Editing a minibinder against a helix-turn-helix domain-containing protein

An arginine on one helix of the target, a helix-turn-helix domain-containing protein, is the most distinctive residue of this site. Its side chain offers both a positive charge and a surface to pack against, and the starting design, a 75-residue minibinder, uses both. Every structure and every effect on binding described here is computed, not measured.

Target sequence: MEPEIIHIPELAKLLGRSESSIRSARQAGAYWLPPYFKQGSRICWRLSTVRRFLQECEEGRHTPARPGRKRQPLPTLARAS

Starting binder sequence: SREERAIRSLDELFNEMAEAEASPEEIKRRIEEFLERSGILTLRIARNISIFISEQDSPALEAFGREVIRRALAQ

The two are predicted to dock like this:
């Protein structure tokens, strides 16, 4: 049975990253780190949130230049520059 | 390398303290003990300690985090 809540060691294995890189990413607000919450001082993730986040990454969300959806072209009316 | 082994041991220590919800005093004590036993304090090790300390959101640990960085720079 898989856990509902995971911590840094488990997330590092799931993402294929080192634990120290997870800690650095949290401090820096890195685009690729799934949203976390705290229980006391302990950093926690819901596994379902991590999986949904990764799914969104596959869809082109959570990228370094354009958070969220892929770009849409500006309407031709906006091209007055 | 000696630094890489120290960082792995330090990560284990961080995880233990997080799981135990160690107090700021316990965190400082255990990190000081680690530094004495390992005999190594590089800027990379100090930075990893500083990052863990910032995760605690503890004003009591802010000065310690700066002190560890200052010690590494003095070497």
């Amino acid at each position: 049975m898989e856990p509902e809540i995971i911590h840094i060691p488990e997330l590092a294995k799931l993402l294929g990253r080192s634990e120290s890189s997870i800690r650095s990413a949290r401090q820096a607000g890195a685009y690729w780190l799934p949203p976390y919450f705290k229980q006391g001082s302990r950093i926690c993730w819901r596994l379902s949130t991590v999986r949904r986040f990764l799914q969104e990454c596959e869809e082109g969300r959570h990228t370094p230049a354009r958070p969220g959806r892929k770009r849409q072209p500006l309407p031709t009316l906006a091209r007055a520059s | 390398s000696r630094e890489e082994r120290a960082i792995r041991s330090l990560d284990e220590l961080f995880n233990e303290m997080a799981e135990a919800e160690a107090s700021p005093e316990e965190i400082k004590r255990r990190i000081e003990e680690f530094l004495e036993r390992s005999g190594i304090l590089t800027l990379r090790i100090a930075r990893n300690i500083s990052i863990f300390i910032s995760e605690q959101d503890s004003p009591a640990l802010e000065a310690f985090g700066r002190e560890v960085i200052r010690r590494a720079l003095a070497q």

That arginine is target R23. It forms salt bridges with binder D11 and E55, hydrogen-bonds to binder N15, and lies against binder F14 and I51. Each round edits the best binder so far, called the parent, and is judged against it.

Round 1 tries A18→G/D57→E/L73→R. In the parent, A18 on the first helix grazes target R42, loop residue D57 forms a salt bridge with target K38, and L73 on the fourth helix has no lasting contact with the target. The variant comes out far behind in the prediction and is dropped. It cannot be placed reliably on the target, so its contacts are unknown. Glycine may loosen the first helix, although this round cannot separate the three edits.

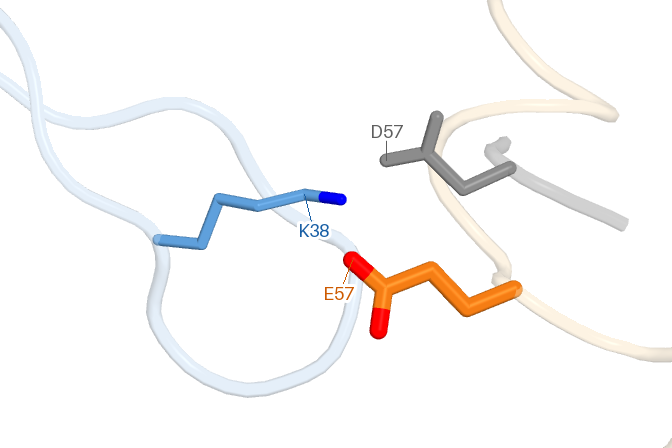
D57→E beside target K38, with the old side chain in gray, the new one in orange and the target in blue. Only one of the repeated predictions is pictured each time, with dashes for its possible hydrogen bonds; the text goes by what most predictions agree on, which may be fewer bonds.

Round 2 makes I40→V/S54→D/D57→E. Binder I40 sits in a loop without a regular target partner, S54 on the third helix hydrogen-bonds to target Q27, and D57 pairs with target K38. This combination outperforms the parent in silico and replaces it. D54 keeps the hydrogen bond, E57 keeps the salt bridge and V40 stays out of the interface, while binder E55 stops packing against target R23 but retains their charge pairing. An extra acid plausibly suits this basic surface, though the gain belongs to the edits as a set.

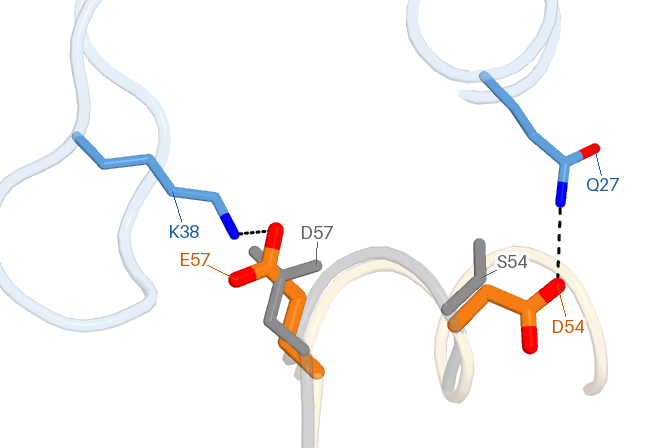
D57→E and S54→D with target Q27 and K38.

Round 3 applies I51→H/E55→I to the third helix. I51 rests against target R23, S24 and Q27. E55 pairs with target R23, makes a backbone hydrogen bond with K38 and leans on I43. The edits are predicted to be severely damaging, and the parent stays. No dependable bound arrangement emerges. A likely reading is that both edits mismatch their surroundings, with a polar ring replacing a hydrocarbon packing surface and a hydrocarbon replacing the acid beside the arginine.

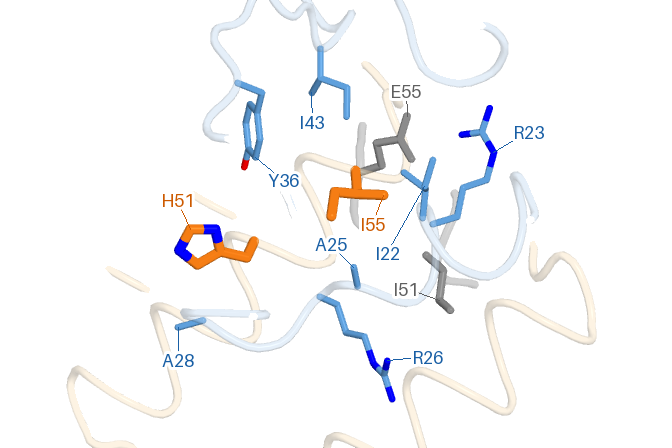
E55→I and I51→H among target residues including R23, R26, Y36 and I43.

Round 4 moves to the first helix with F14→E/N15→I. F14 lies against target R23, while N15 touches target P9 and hydrogen-bonds to target E19 and R23. By the score, the variant is far inferior, and it is discarded. Its position on the target is uncertain. Isoleucine cannot make the side-chain hydrogen bonds of asparagine, and glutamate lacks the broad face of phenylalanine, so either loss could be responsible.

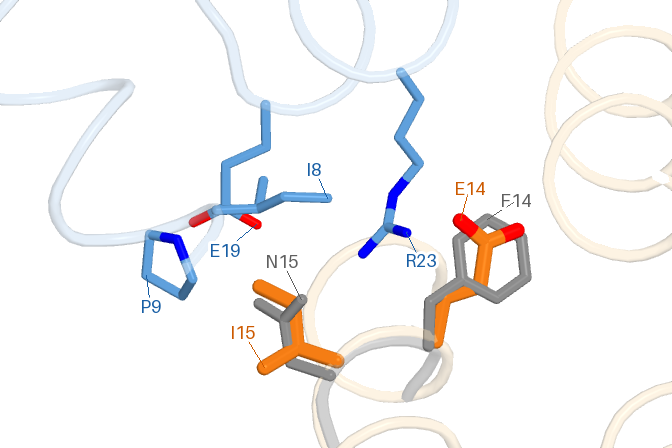
N15→I and F14→E, laid onto the parent's pose, with target I8, P9, E19 and R23.

Round 5 tests R66→E/L73→R, at two positions on the fourth helix that make no consistent contact with the target. The pair is predicted to be advantageous and is carried forward. Neither new side chain engages the target, so contacts do not explain the gain. An effect on the binder's own surface or fold is possible. L73→R was also part of round 1, which shows why a poor result for a group need not condemn each member.

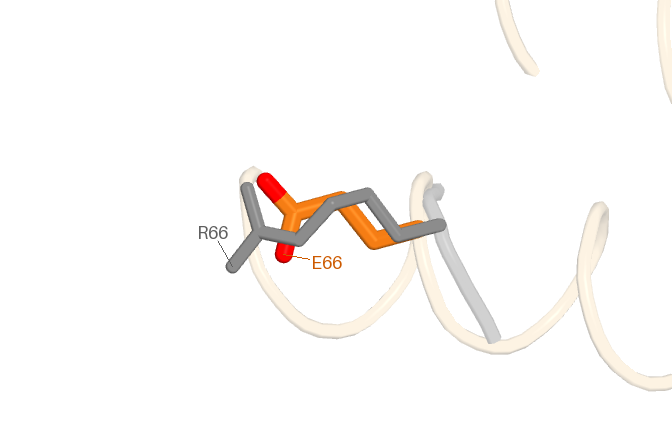
R66→E, with no target residue near enough to be drawn.

Round 6 combines E19→D/I51→S/Q56→H. Binder E19 rests on target R42, I51 covers target R23, S24 and Q27, and Q56 on the third helix hydrogen-bonds to target S41. The variant underperforms heavily in silico, leaving the parent in place. D19 gains a salt bridge to R42, and S51 still touches R23 and hydrogen-bonds to Q27, but no longer reaches S24. H56 only packs against S41, and binder D54 likewise trades its hydrogen bond to Q27 for packing. The new polar contacts may be too little to repay the lost bulk of isoleucine.

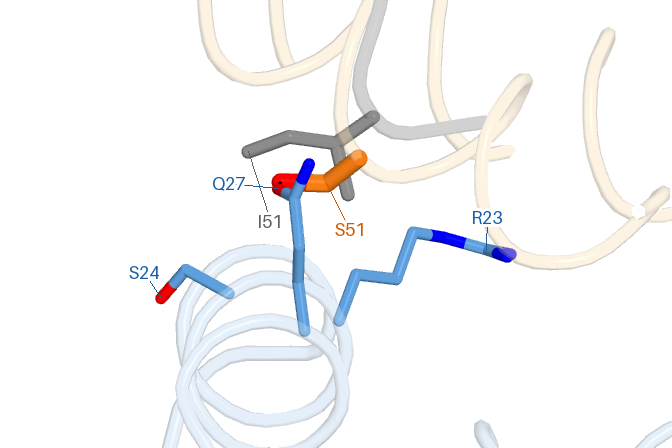
I51→S next to target R23, S24 and Q27.

Round 7 introduces D11→S/E55→T. Both acids form salt bridges with target R23. D11 also sits against target S20 and the like-charged target E19, and E55 contacts target K38 and I43. The prediction puts this variant far behind, and it is set aside. No trustworthy complex is obtained. Short hydroxyl side chains cannot balance the arginine's charge, which probably outweighs any relief of repulsion near target E19.

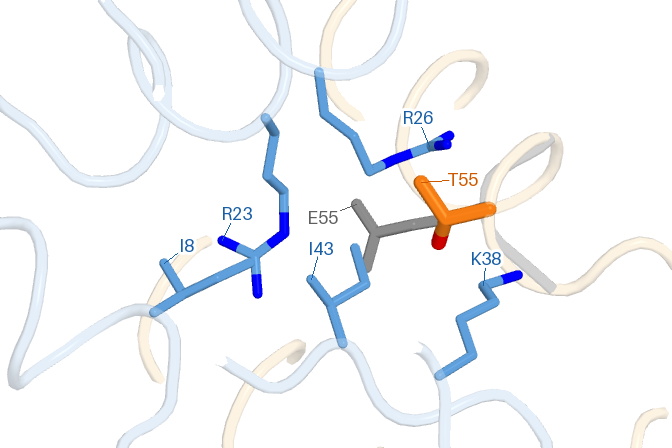
E55→T, superimposed on the parent's pose, with target I8, R23, R26, K38 and I43.

Round 8 brings in I7→W/I51→V/D54→N. I7 on the first helix only brushes target S20, I51 packs against target R23, S24 and Q27, and D54 hydrogen-bonds to that same Q27. The set is predicted to be strongly damaging and is not kept. The binder has no well-defined placement. Tryptophan might crowd the edge of the site, valine offers less packing surface, and asparagine removes a charge, but their separate effects are unknown.

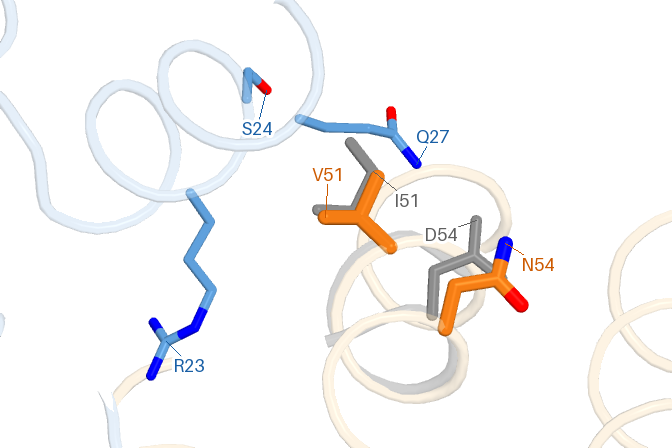
I51→V and D54→N, laid onto the parent's pose, with target R23, S24 and Q27.

Round 9 pairs E19→Q/E55→D. Binder E19 lies against target R42, and E55 spans target R23, K38 and I43. The result is greatly inferior by the score, so the parent continues. The modelled complex is too uncertain to read. Aspartate keeps the charge of glutamate but is one carbon shorter, which suggests that reach matters at position 55. Neutralizing binder E19 beside an arginine could also contribute.

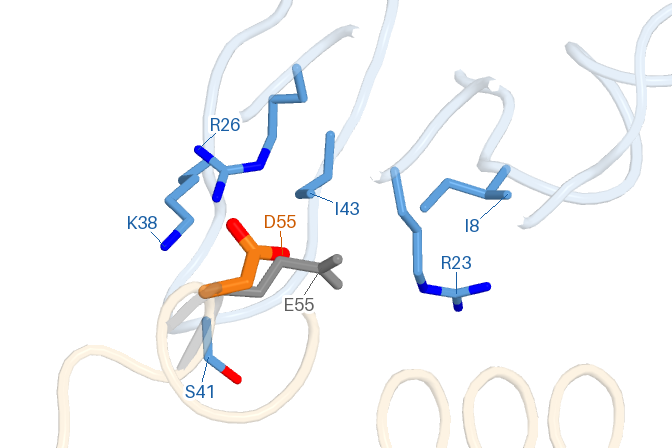
E55→D, overlaid on the parent's pose, with target residues including R23, K38 and I43.

Round 10 examines F14→I/I51→N. Both original side chains pack against target R23, and I51 also meets target S24 and Q27. In silico the variant underperforms by a wide margin, and it is dropped. I14 hardly reaches R23. N51 still packs against R23 and Q27 and now hydrogen-bonds to S24, yet binder D11 loses its salt bridge to R23. One inference is that the original hydrophobic pair holds the arginine where that acid can meet it.

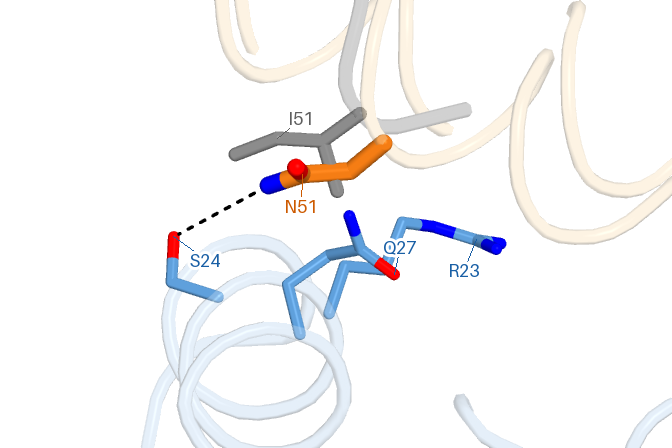
I51→N with target R23, S24 and Q27.

Round 11 makes Q56→L/G65→A. Q56 hydrogen-bonds to target S41, while G65 on the fourth helix has no regular target contact. The variant comes out ahead in the prediction and becomes the parent. L56 merely skims target K38 and S41, and A65 remains off the interface. Binder loop residue E21 now hydrogen-bonds to the side chain and backbone of S41, while D54 shifts from hydrogen bonding to packing against target Q27. E21 may be the better partner for the serine, and alanine may steady its helix, but neither edit is tested alone.

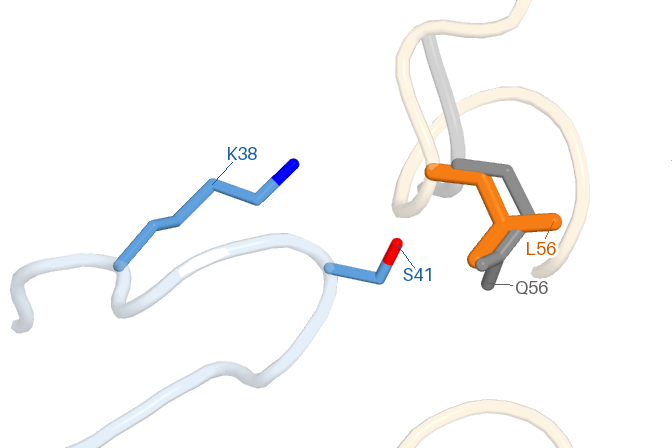
Q56→L near target K38 and S41.

Round 12 tries E19→D/E21→L. Binder E19 rests on target R42, and E21 holds target S41 through hydrogen bonds. The variant is inferior by the score and is not retained. D19 forms a salt bridge with R42, as in round 6, but L21 makes only glancing contact with S41. Leucine has no polar group to offer the serine, and the added salt bridge apparently does not compensate.

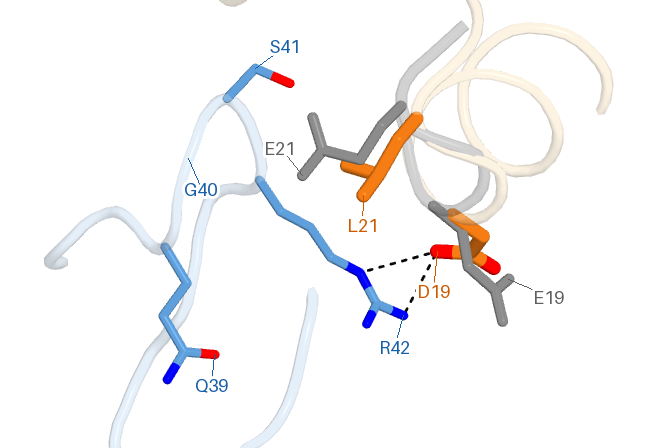
E21→L and E19→D with target Q39, G40, S41 and R42.

Round 13 applies D54→S/E62→V. In the current parent, D54 forms a salt bridge with target R26 and lies against Q27, while E62 on the fourth helix has no persistent target partner. These edits are predicted to be highly damaging, and the parent stands. S54 hydrogen-bonds to R26 and Q27, V62 stays clear of the target, and binder E21 loses its hydrogen bonds to target S41. Together with round 2, this suggests that a negative charge at position 54 is useful, although other edits accompany it each time.

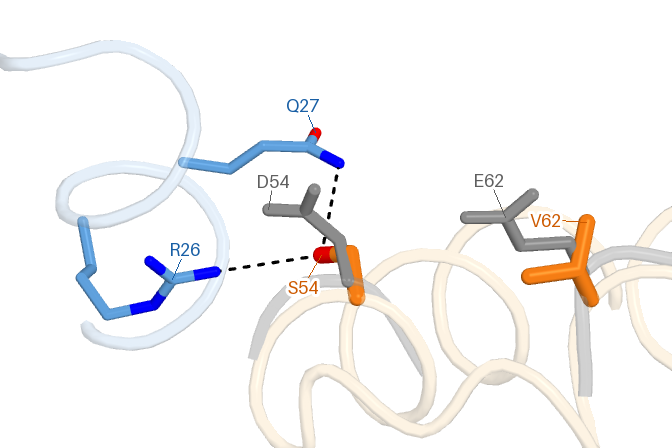
D54→S and E62→V with target R26 and Q27.

Round 14 tests D11→A/A18→G/E55→Q. D11 pairs with target R23, packs against target E19 and S20, and hydrogen-bonds to the S20 backbone. A18 lightly touches target S41 and R42, and E55 contacts target R23, K38 and I43. The variant falls far behind in the prediction and is discarded. It finds no convincing position on the target. As in round 7, both acidic partners of R23 are gone, a likely cause to which a helix-loosening glycine may add.

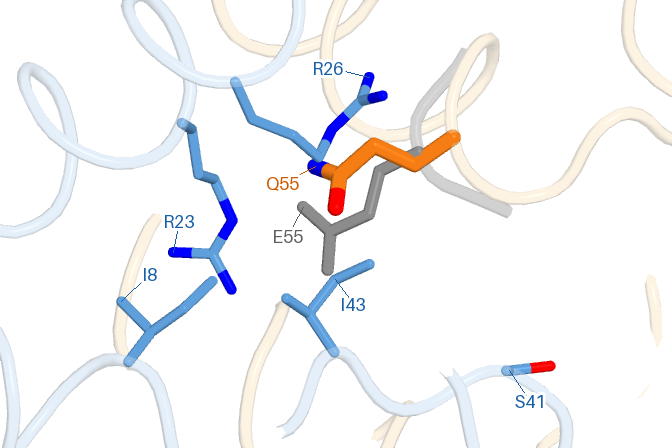
E55→Q, laid onto the parent's pose, with target I8, R23, R26, S41 and I43.

Round 15 combines E21→A/E55→I. E21 hydrogen-bonds to target S41, and E55 pairs with target R23 while contacting K38 and I43. This design underperforms sharply in silico, so the parent is kept. Its bound geometry is unresolved. Two nonpolar side chains replace two acids, which presumably leaves both the serine and the arginine short of a polar partner.

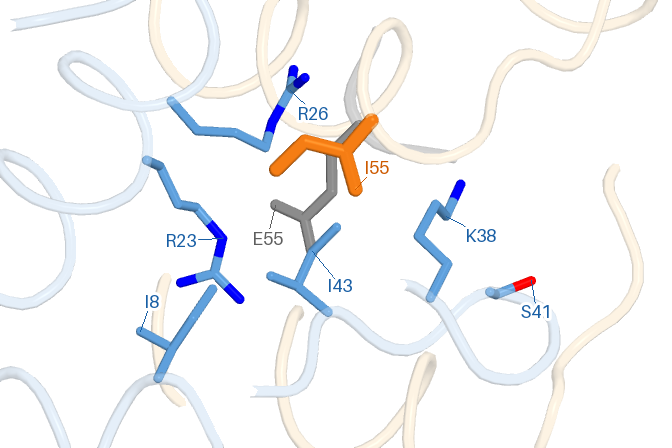
E55→I, superimposed on the parent's pose, with target residues including R23, K38, S41 and I43.

Round 16 makes D11→T/I51→H. D11 forms its salt bridge with target R23 and sits against target E19 and S20, while I51 lies across target R23, S24 and Q27. By the score the variant is much inferior, and it is dropped. No reliable contacts can be assigned. The edits probably disturb the arginine in two ways, by removing a countercharge and by reshaping the surface it rests on.

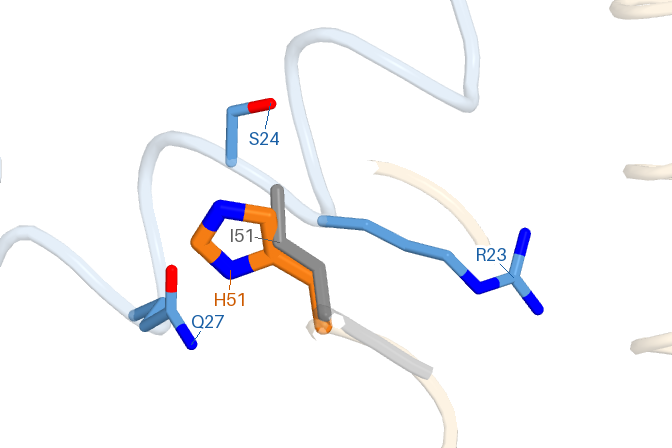
I51→H, overlaid on the parent's pose, with target R23, S24 and Q27.

The best design overall is the one from round 11, which carries I40→V/S54→D/Q56→L/D57→E/G65→A/R66→E/L73→R. It is far superior to the starting design by the score, and its interface is predicted with confidence.

Final binder sequence: SREERAIRSLDELFNEMAEAEASPEEIKRRIEEFLERSGVLTLRIARNISIFIDELESPALEAFAEEVIRRARAQ

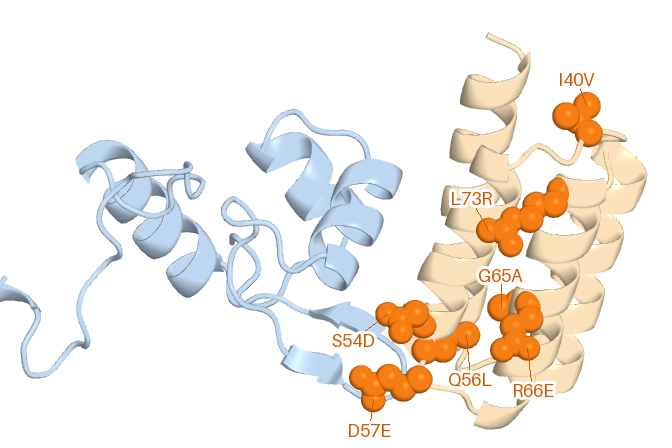
The whole final complex, with the target in pale blue, the binder in pale orange and the side chains that differ from the start as orange spheres.

The predictions favor a binder that surrounds target R23 with both charge and packing: aspartate at 11, a full-length glutamate at 55, an aromatic ring at 14, isoleucine at 51, and a hydrogen-bonding asparagine at 15. Around that core they favor acids, with binder D54 facing target R26, E57 facing K38, E19 resting on R42, and E21 hydrogen-bonding to S41. Because edits always come in groups, these preferences are inferences.

The predictions argue against neutralizing or shortening the acids around target R23, putting smaller or more polar side chains at binder positions 14 and 51, or giving up established contacts for a new salt bridge to target R42. Every predicted gain leaves the partners of R23 in place and edits the rim of the interface or positions beyond it.